The surface this nanobody covers is a largely hydrophobic patch of strands and loops, rich in aromatic rings and prolines, on the nickel-type superoxide dismutase maturation protease of a Chloroflexota bacterium. Every structure and binding effect described here is computed, not measured.

Target sequence: MPGRRWRFAAFPMRIHGSSMLPLLPEGALVLAVPVSARTVLRVGDVVAARRPDRPQVELIKRISEIRAPGTYYLLGDNPLESTDSRHFGVVTQEHMTARVRWRYWPFPPRALS

Starting nanobody: QVKLQESGGGLVQPGGSLRLSCASSVPVSRFAAVGWYRQAPGKQRELVAGILAGDFIIYADSVKGRFTISRDDAKNTVFLQMNSLTTEDTAVYYCNAILDDETESGPYWGQGTQVTVSS

In silico complex, binder last:
């Protein structure tokens, strides 16, 4: 029988900022899975990524376009409040840290792509 | 296919206690999240308590100190112990779960159990 799998794929994150409104407001609680070099990412996926020009900054954005294999154009869902690929360009796979899969709060809990 | 079945609701006086159970058709250890929501008449469904990604436990502010969520892996069951109940706790209580699996989705919902707090 399966034992504990709590060091598994999924982990919780709390959302800060307004760049992903209306879906993910400030304080939203989500579940994410880590991204590796082998993870297949698709247009529409919500991701956590390190900002390439400021790698200490991690942000949550949506993949709007795949411009080359492993090369992603990221946009916030709330464009007026988002610093995203319009400002820092494409983000490569090595800077992707997680795929955000589910919103647990606020209601309703739902899959995010 | 995950199936969730709530039980333990009923009528109770203010100040009383109830324990809700959510029986799962799959091991509860497979959940990335599991917990309780409630819906009072005329209100939106709201989060009550959850166990996220292992042992990260959250509570709505309105129930902190009165409600305790727990799980029993051997019984494949999640519990909500509700103490010091008030009429504002009257609602249908729903169990909700999300599997920790790349290929399967949730959320999965139970059918709900009614809790009525009335003098």
């Amino acid at each position: 029988m399966p034992g504990r799998r709590w060091r598994f794929a999924a982990f919780p994150m709390r959302i800060h900022g307004s760049s992903m409104l209306p879906l993910l407001p400030e304080g939203a609680l989500v579940l994410a899975v880590p991204v590796s070099a082998r993870t297949v990412l698709r247009v529409g996926d919500v991701v956590a990524a390190r900002r390439p020009d400021r790698p200490q900054v991690e942000l949550i954005k949506r993949i709007s376009e795949i411009r080359a294999p492993g090369t992603y154009y990221l946009l916030g869902d709330n464009p007026l409040e988002s610093t995203d690929s319009r400002h820092f360009g494409v983000v490569t796979q090595e800077h992707m840290t997680a795929r955000v899969r589910w919103r647990y709060w606020p209601f309703p809990p739902r899959a995010l792509s | 296919q995950v199936k969730l079945q709530e039980s333990g609701g009923g009528l109770v006086q203010p100040g009383g206690s109830l324990r809700l159970s959510c029986a799962s058709s799959v091991p509860v250890s497979r959940f990335a999240a599991v917990g309780w929501y409630r819906q009072a008449p005329g209100k939106q469904r709201e989060l009550v308590a959850g166990i996220l990604a292992g042992d990260f436990i959250i509570y709505a502010d309105s129930v902190k100190g009165r409600f305790t969520i727990s799980r029993d892996d051997a019984k494949n069951t999640v519990f909500l112990q509700m103490n010091s109940l008030t009429t504002e706790d009257t609602a249908v209580y729903y169990c909700n779960a999300i599997l920790d699996d790349e290929t399967e989705s949730g959320p999965y919902w139970g059918q709900g159990t009614q809790v009525t707090v009335s003098s």

Numbering runs sequentially along each chain, with no antibody scheme applied. At the start, the target's Y104 is surrounded by binder residues A33, Y37, L47, L52 and I58, while the target's F107 and P109 lie against the nanobody's framework. Each mutant is built on the running best and compared with it, beginning with this design.

G50I, in CDR2, is predicted to weaken binding. The glycine just grazes the target's Y104, and with isoleucine there the calculation cannot place the nanobody reliably. A side chain may crowd the tyrosine, although there is no trustworthy pose to confirm that.

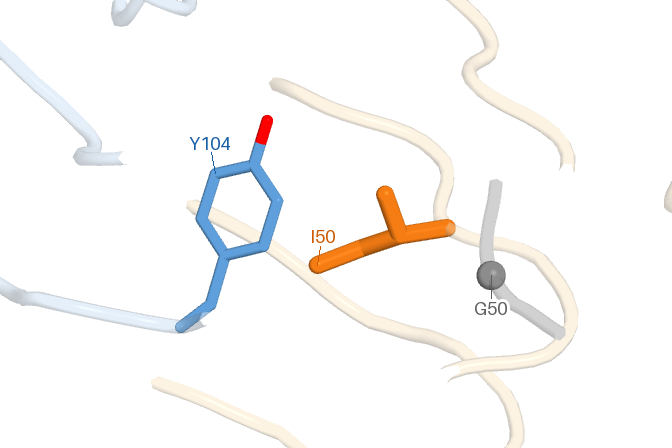
G50I beside target Y104, with the old residue in gray, the new side chain in orange and the target in blue. These views use one predicted model apiece and draw its polar contacts as dashes; the description keeps to bonds found in a majority of the models.

G50F also scores below the running best. A phenylalanine could in principle stack with the target's Y104, but the glycine's light contact gives way to an uncertain pose. Stacking takes room, which this spot may lack.

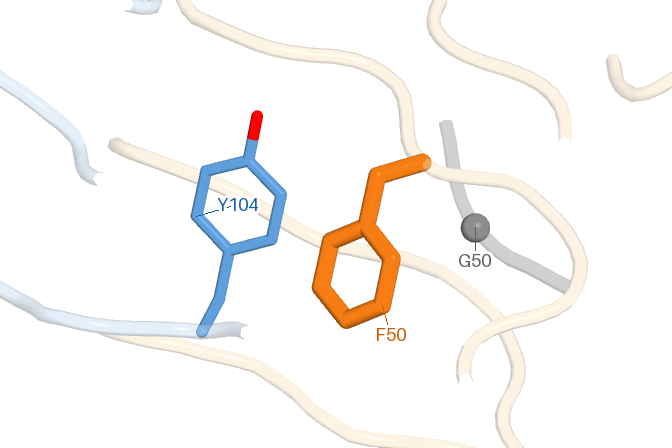
G50F, shown with the target's Y104.

A53Y, further along CDR2, is disfavored by the calculation. The alanine brushes the target's A10, F11 and P12, whereas the tyrosine mutant yields no dependable complex. The ring is perhaps too large for a position so close to that stretch.

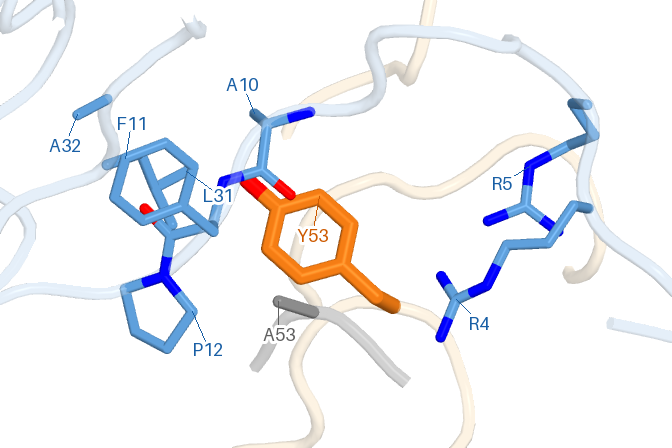
A53Y among target residues including A10, F11, P12 and L31.

D100V, in CDR3, scores about level with the running best and is not kept. The aspartate rests against the target's F8, while valine only skims its R101 and W102. Even on this greasy surface, swapping a charge for a hydrophobic group brings no automatic gain.

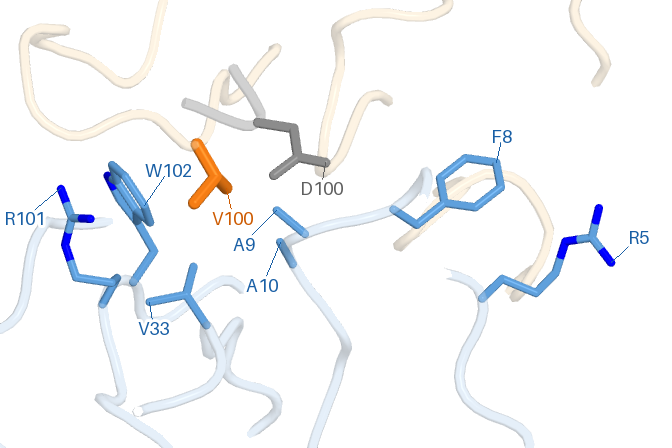
D100V with nearby target residues, including F8, R101 and W102.

G50V is predicted to weaken binding. Valine is smaller than isoleucine or phenylalanine, yet it too leaves the pose unresolved. Even a short branched side chain seems hard to fit beside the target's Y104.

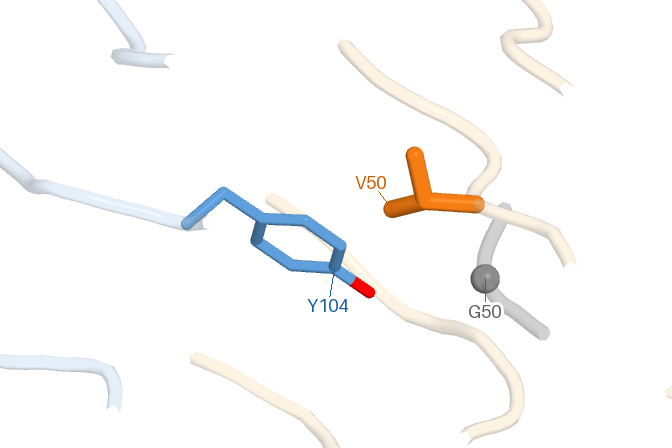
G50V next to Y104 of the target.

S105I, in CDR3, is predicted to strengthen binding and becomes the running best. The serine lightly touches the target's W102, and the isoleucine has no consistent target contact in this model. A nonpolar side chain is a reasonable neighbor for tryptophan, but the contacts do not explain the gain.

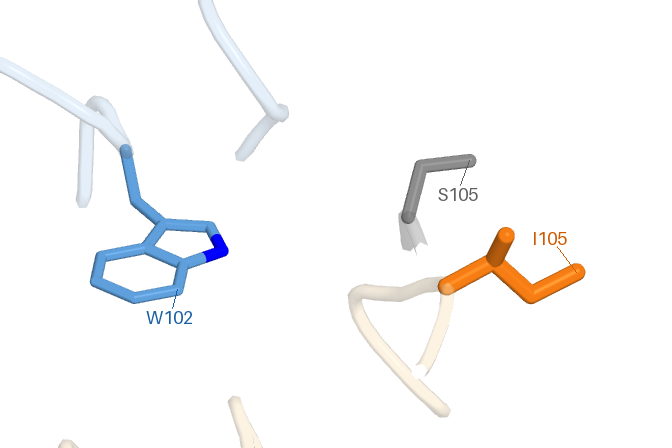
S105I and the target's W102.

G54L, in CDR2, scores below the running best, which now carries S105I. Glycine grazes the target's F8, and leucine adds only a glancing contact with its R4. Elsewhere, binder I98 gains packing against target Y104, and binder I105 against target W102. The cost may lie in the loop itself, since glycine allows backbone angles that leucine resists.

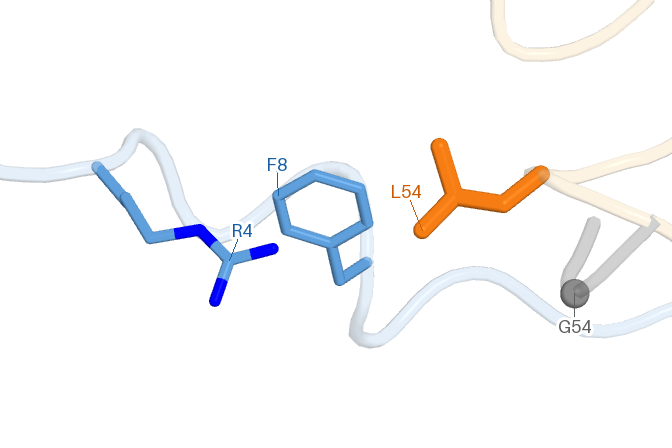
G54L near target residues R4 and F8.

I98F, in CDR3, is disfavored. Isoleucine sits against the target's L31 and W102; phenylalanine keeps W102, gives up L31 and reaches Y104, P109 and R110. Meanwhile, the binder's P107 loses its packing against target P109. The ring may be winning its wider reach at the expense of an existing fit.

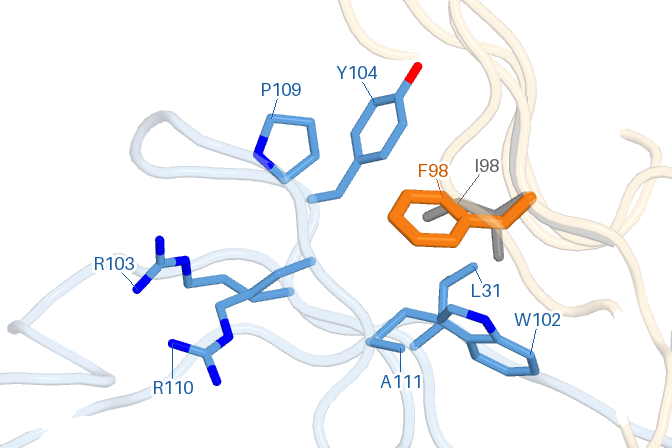
I98F amid target residues including L31, W102, Y104, P109 and R110.

G50L scores far below the running best. Once more, replacing the glycine next to target Y104 leaves no reliable pose. Crowding would fit all four changes at this position, though size alone cannot explain why leucine fares worse than phenylalanine.

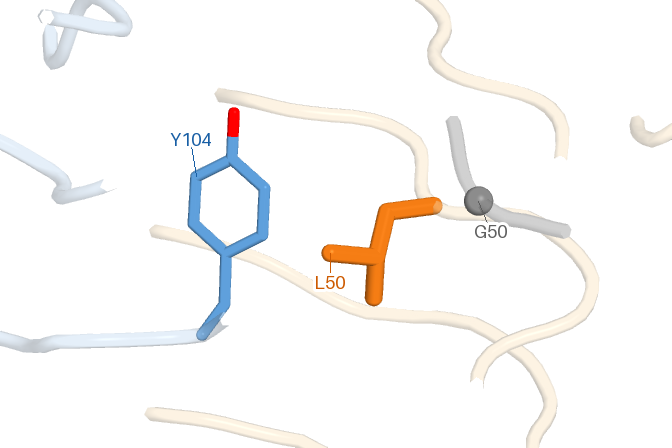
G50L alongside target Y104.

L99Y, in CDR3, is predicted to weaken binding. Neither side chain holds a contact with the target. Binder I98 gains packing against target Y104, and binder D100 forms a salt bridge with target R101, so the contacts leave the loss unexplained.

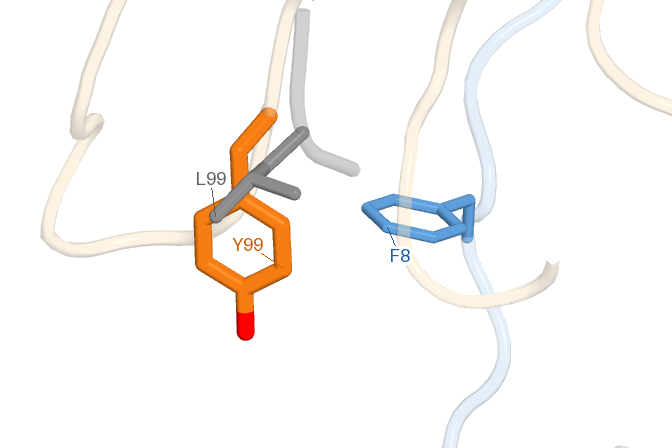
L99Y, drawn with the target's F8.

L99N is likewise disfavored by the calculation. Asparagine picks up a faint contact with the target's W102, and the same two neighboring interactions appear. Since both a large aromatic and a small polar replacement lose ground, the leucine may help support the shape of CDR3.

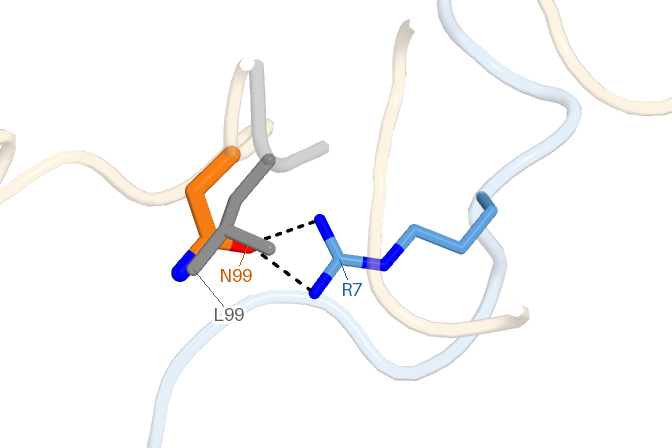
L99N, drawn with the target's R7.

P107A, in CDR3, scores above the running best and is carried forward with S105I. Proline lies against the target's P109, whereas alanine settles on its W102 as the pose shifts. Binder F56 now meets target F11, binder I98 meets target Y104, and binder D100 forms the salt bridge with target R101. Removing proline's constraint plausibly lets the nanobody seat itself better. The latter two contacts also appear in the disfavored L99 mutants, so they are no guarantee of a gain.

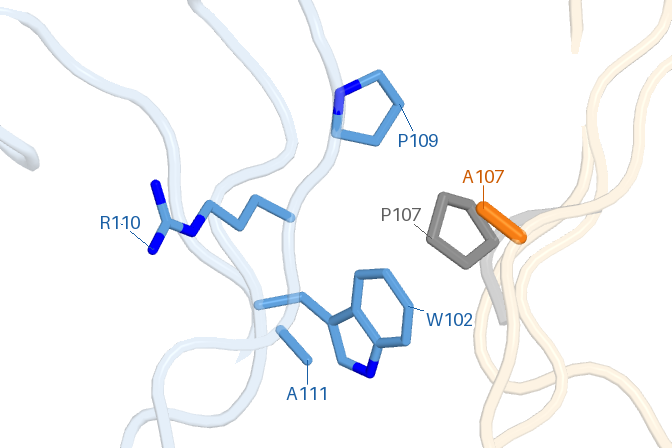
P107A with target residues W102, P109, R110 and A111.

A32L, in CDR1, leaves predicted binding essentially unchanged and is not adopted. Alanine skims the target's W6 and A10, while leucine makes fuller contact with its L31. Binder L52 and A53 also gain packing against target L29 and A10, respectively. There appears to be room here, but no clear reward for filling it.

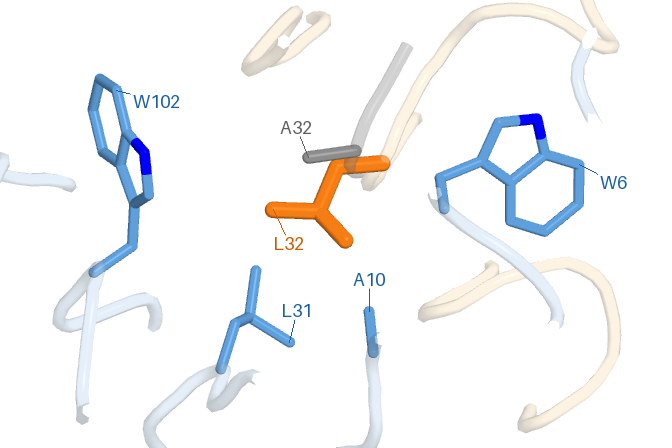
A32L among the target's W6, A10, L31 and W102.

V34I, also in CDR1, scores about the same as the running best, so valine stays. Both residues make only marginal contact with the target's Y104, and the extra carbon seems to add nothing to the interface.

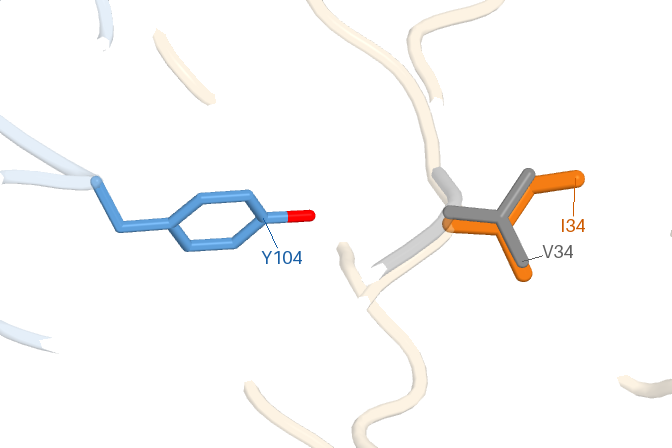
V34I near target Y104.

A32E is predicted to weaken binding greatly. In place of alanine's light contacts with target W6 and A10, glutamate forms a salt bridge with target R5. Because leucine is tolerated here, charge is a likelier culprit than bulk: stripping water from a carboxylate in nonpolar surroundings can cost more than an ion pair returns.

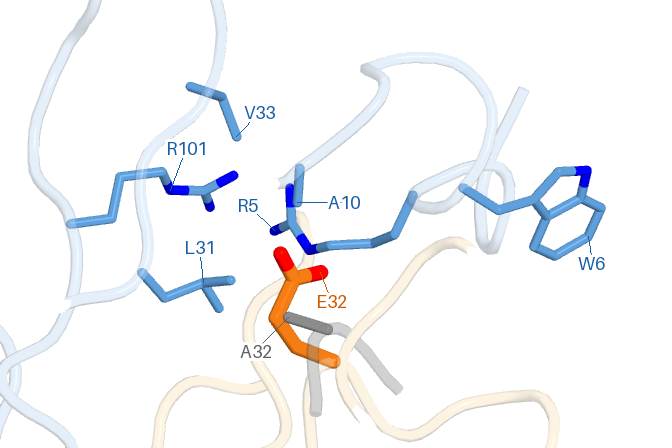
A32E with target residues including R5, W6, A10 and L31.

G35S, in CDR1, scores below the running best. The glycine's slight contact with target Y104 disappears, and the binder's Y37 loses its packing against that same tyrosine. Even a small polar side chain here seems to disturb the arrangement around the ring.

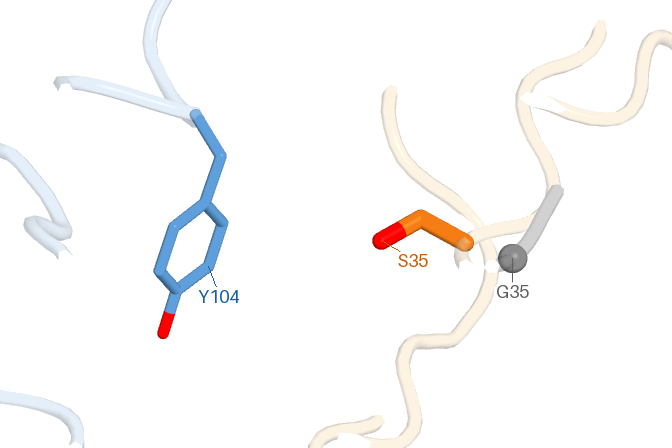
G35S and Y104 of the target.

The best design overall carries S105I and P107A. It scores far above the starting nanobody, and its interface is predicted with moderate confidence.

Final nanobody: QVKLQESGGGLVQPGGSLRLSCASSVPVSRFAAVGWYRQAPGKQRELVAGILAGDFIIYADSVKGRFTISRDDAKNTVFLQMNSLTTEDTAVYYCNAILDDETEIGAYWGQGTQVTVSS

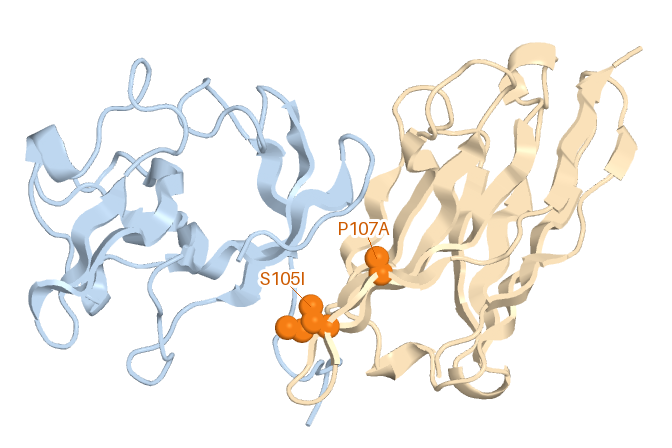
The final complex, with the target in pale blue, the binder in pale orange and the side chains changed by S105I and P107A as orange spheres.

Against this target, the predictions favor a close hydrophobic fit around its Y104, supplied by binder A33, Y37, L47, I58 and I98, with Y37 also hydrogen bonding to that residue's backbone. The binder's aromatic Y37 and W109 cover target F107 and P109, and its nonpolar L52, F56 and I58 together cover target F11, P12, L29 and L31. In CDR3, the calculation favors isoleucine at 105 and alanine at 107. In the final model both join binder I98 and D100 against the target's W102. D100 also pairs with target R101, although valine is tolerated at position 100 in the starting design.

The predictions also favor keeping the binder's glycines at 35, 50 and 54 and its leucine at 99. They argue against large rings at 53 or 98 and strongly against a negative charge at 32. Extra contacts alone are a poor guide on this surface, since several mutants gain packing or a salt bridge and still score lower.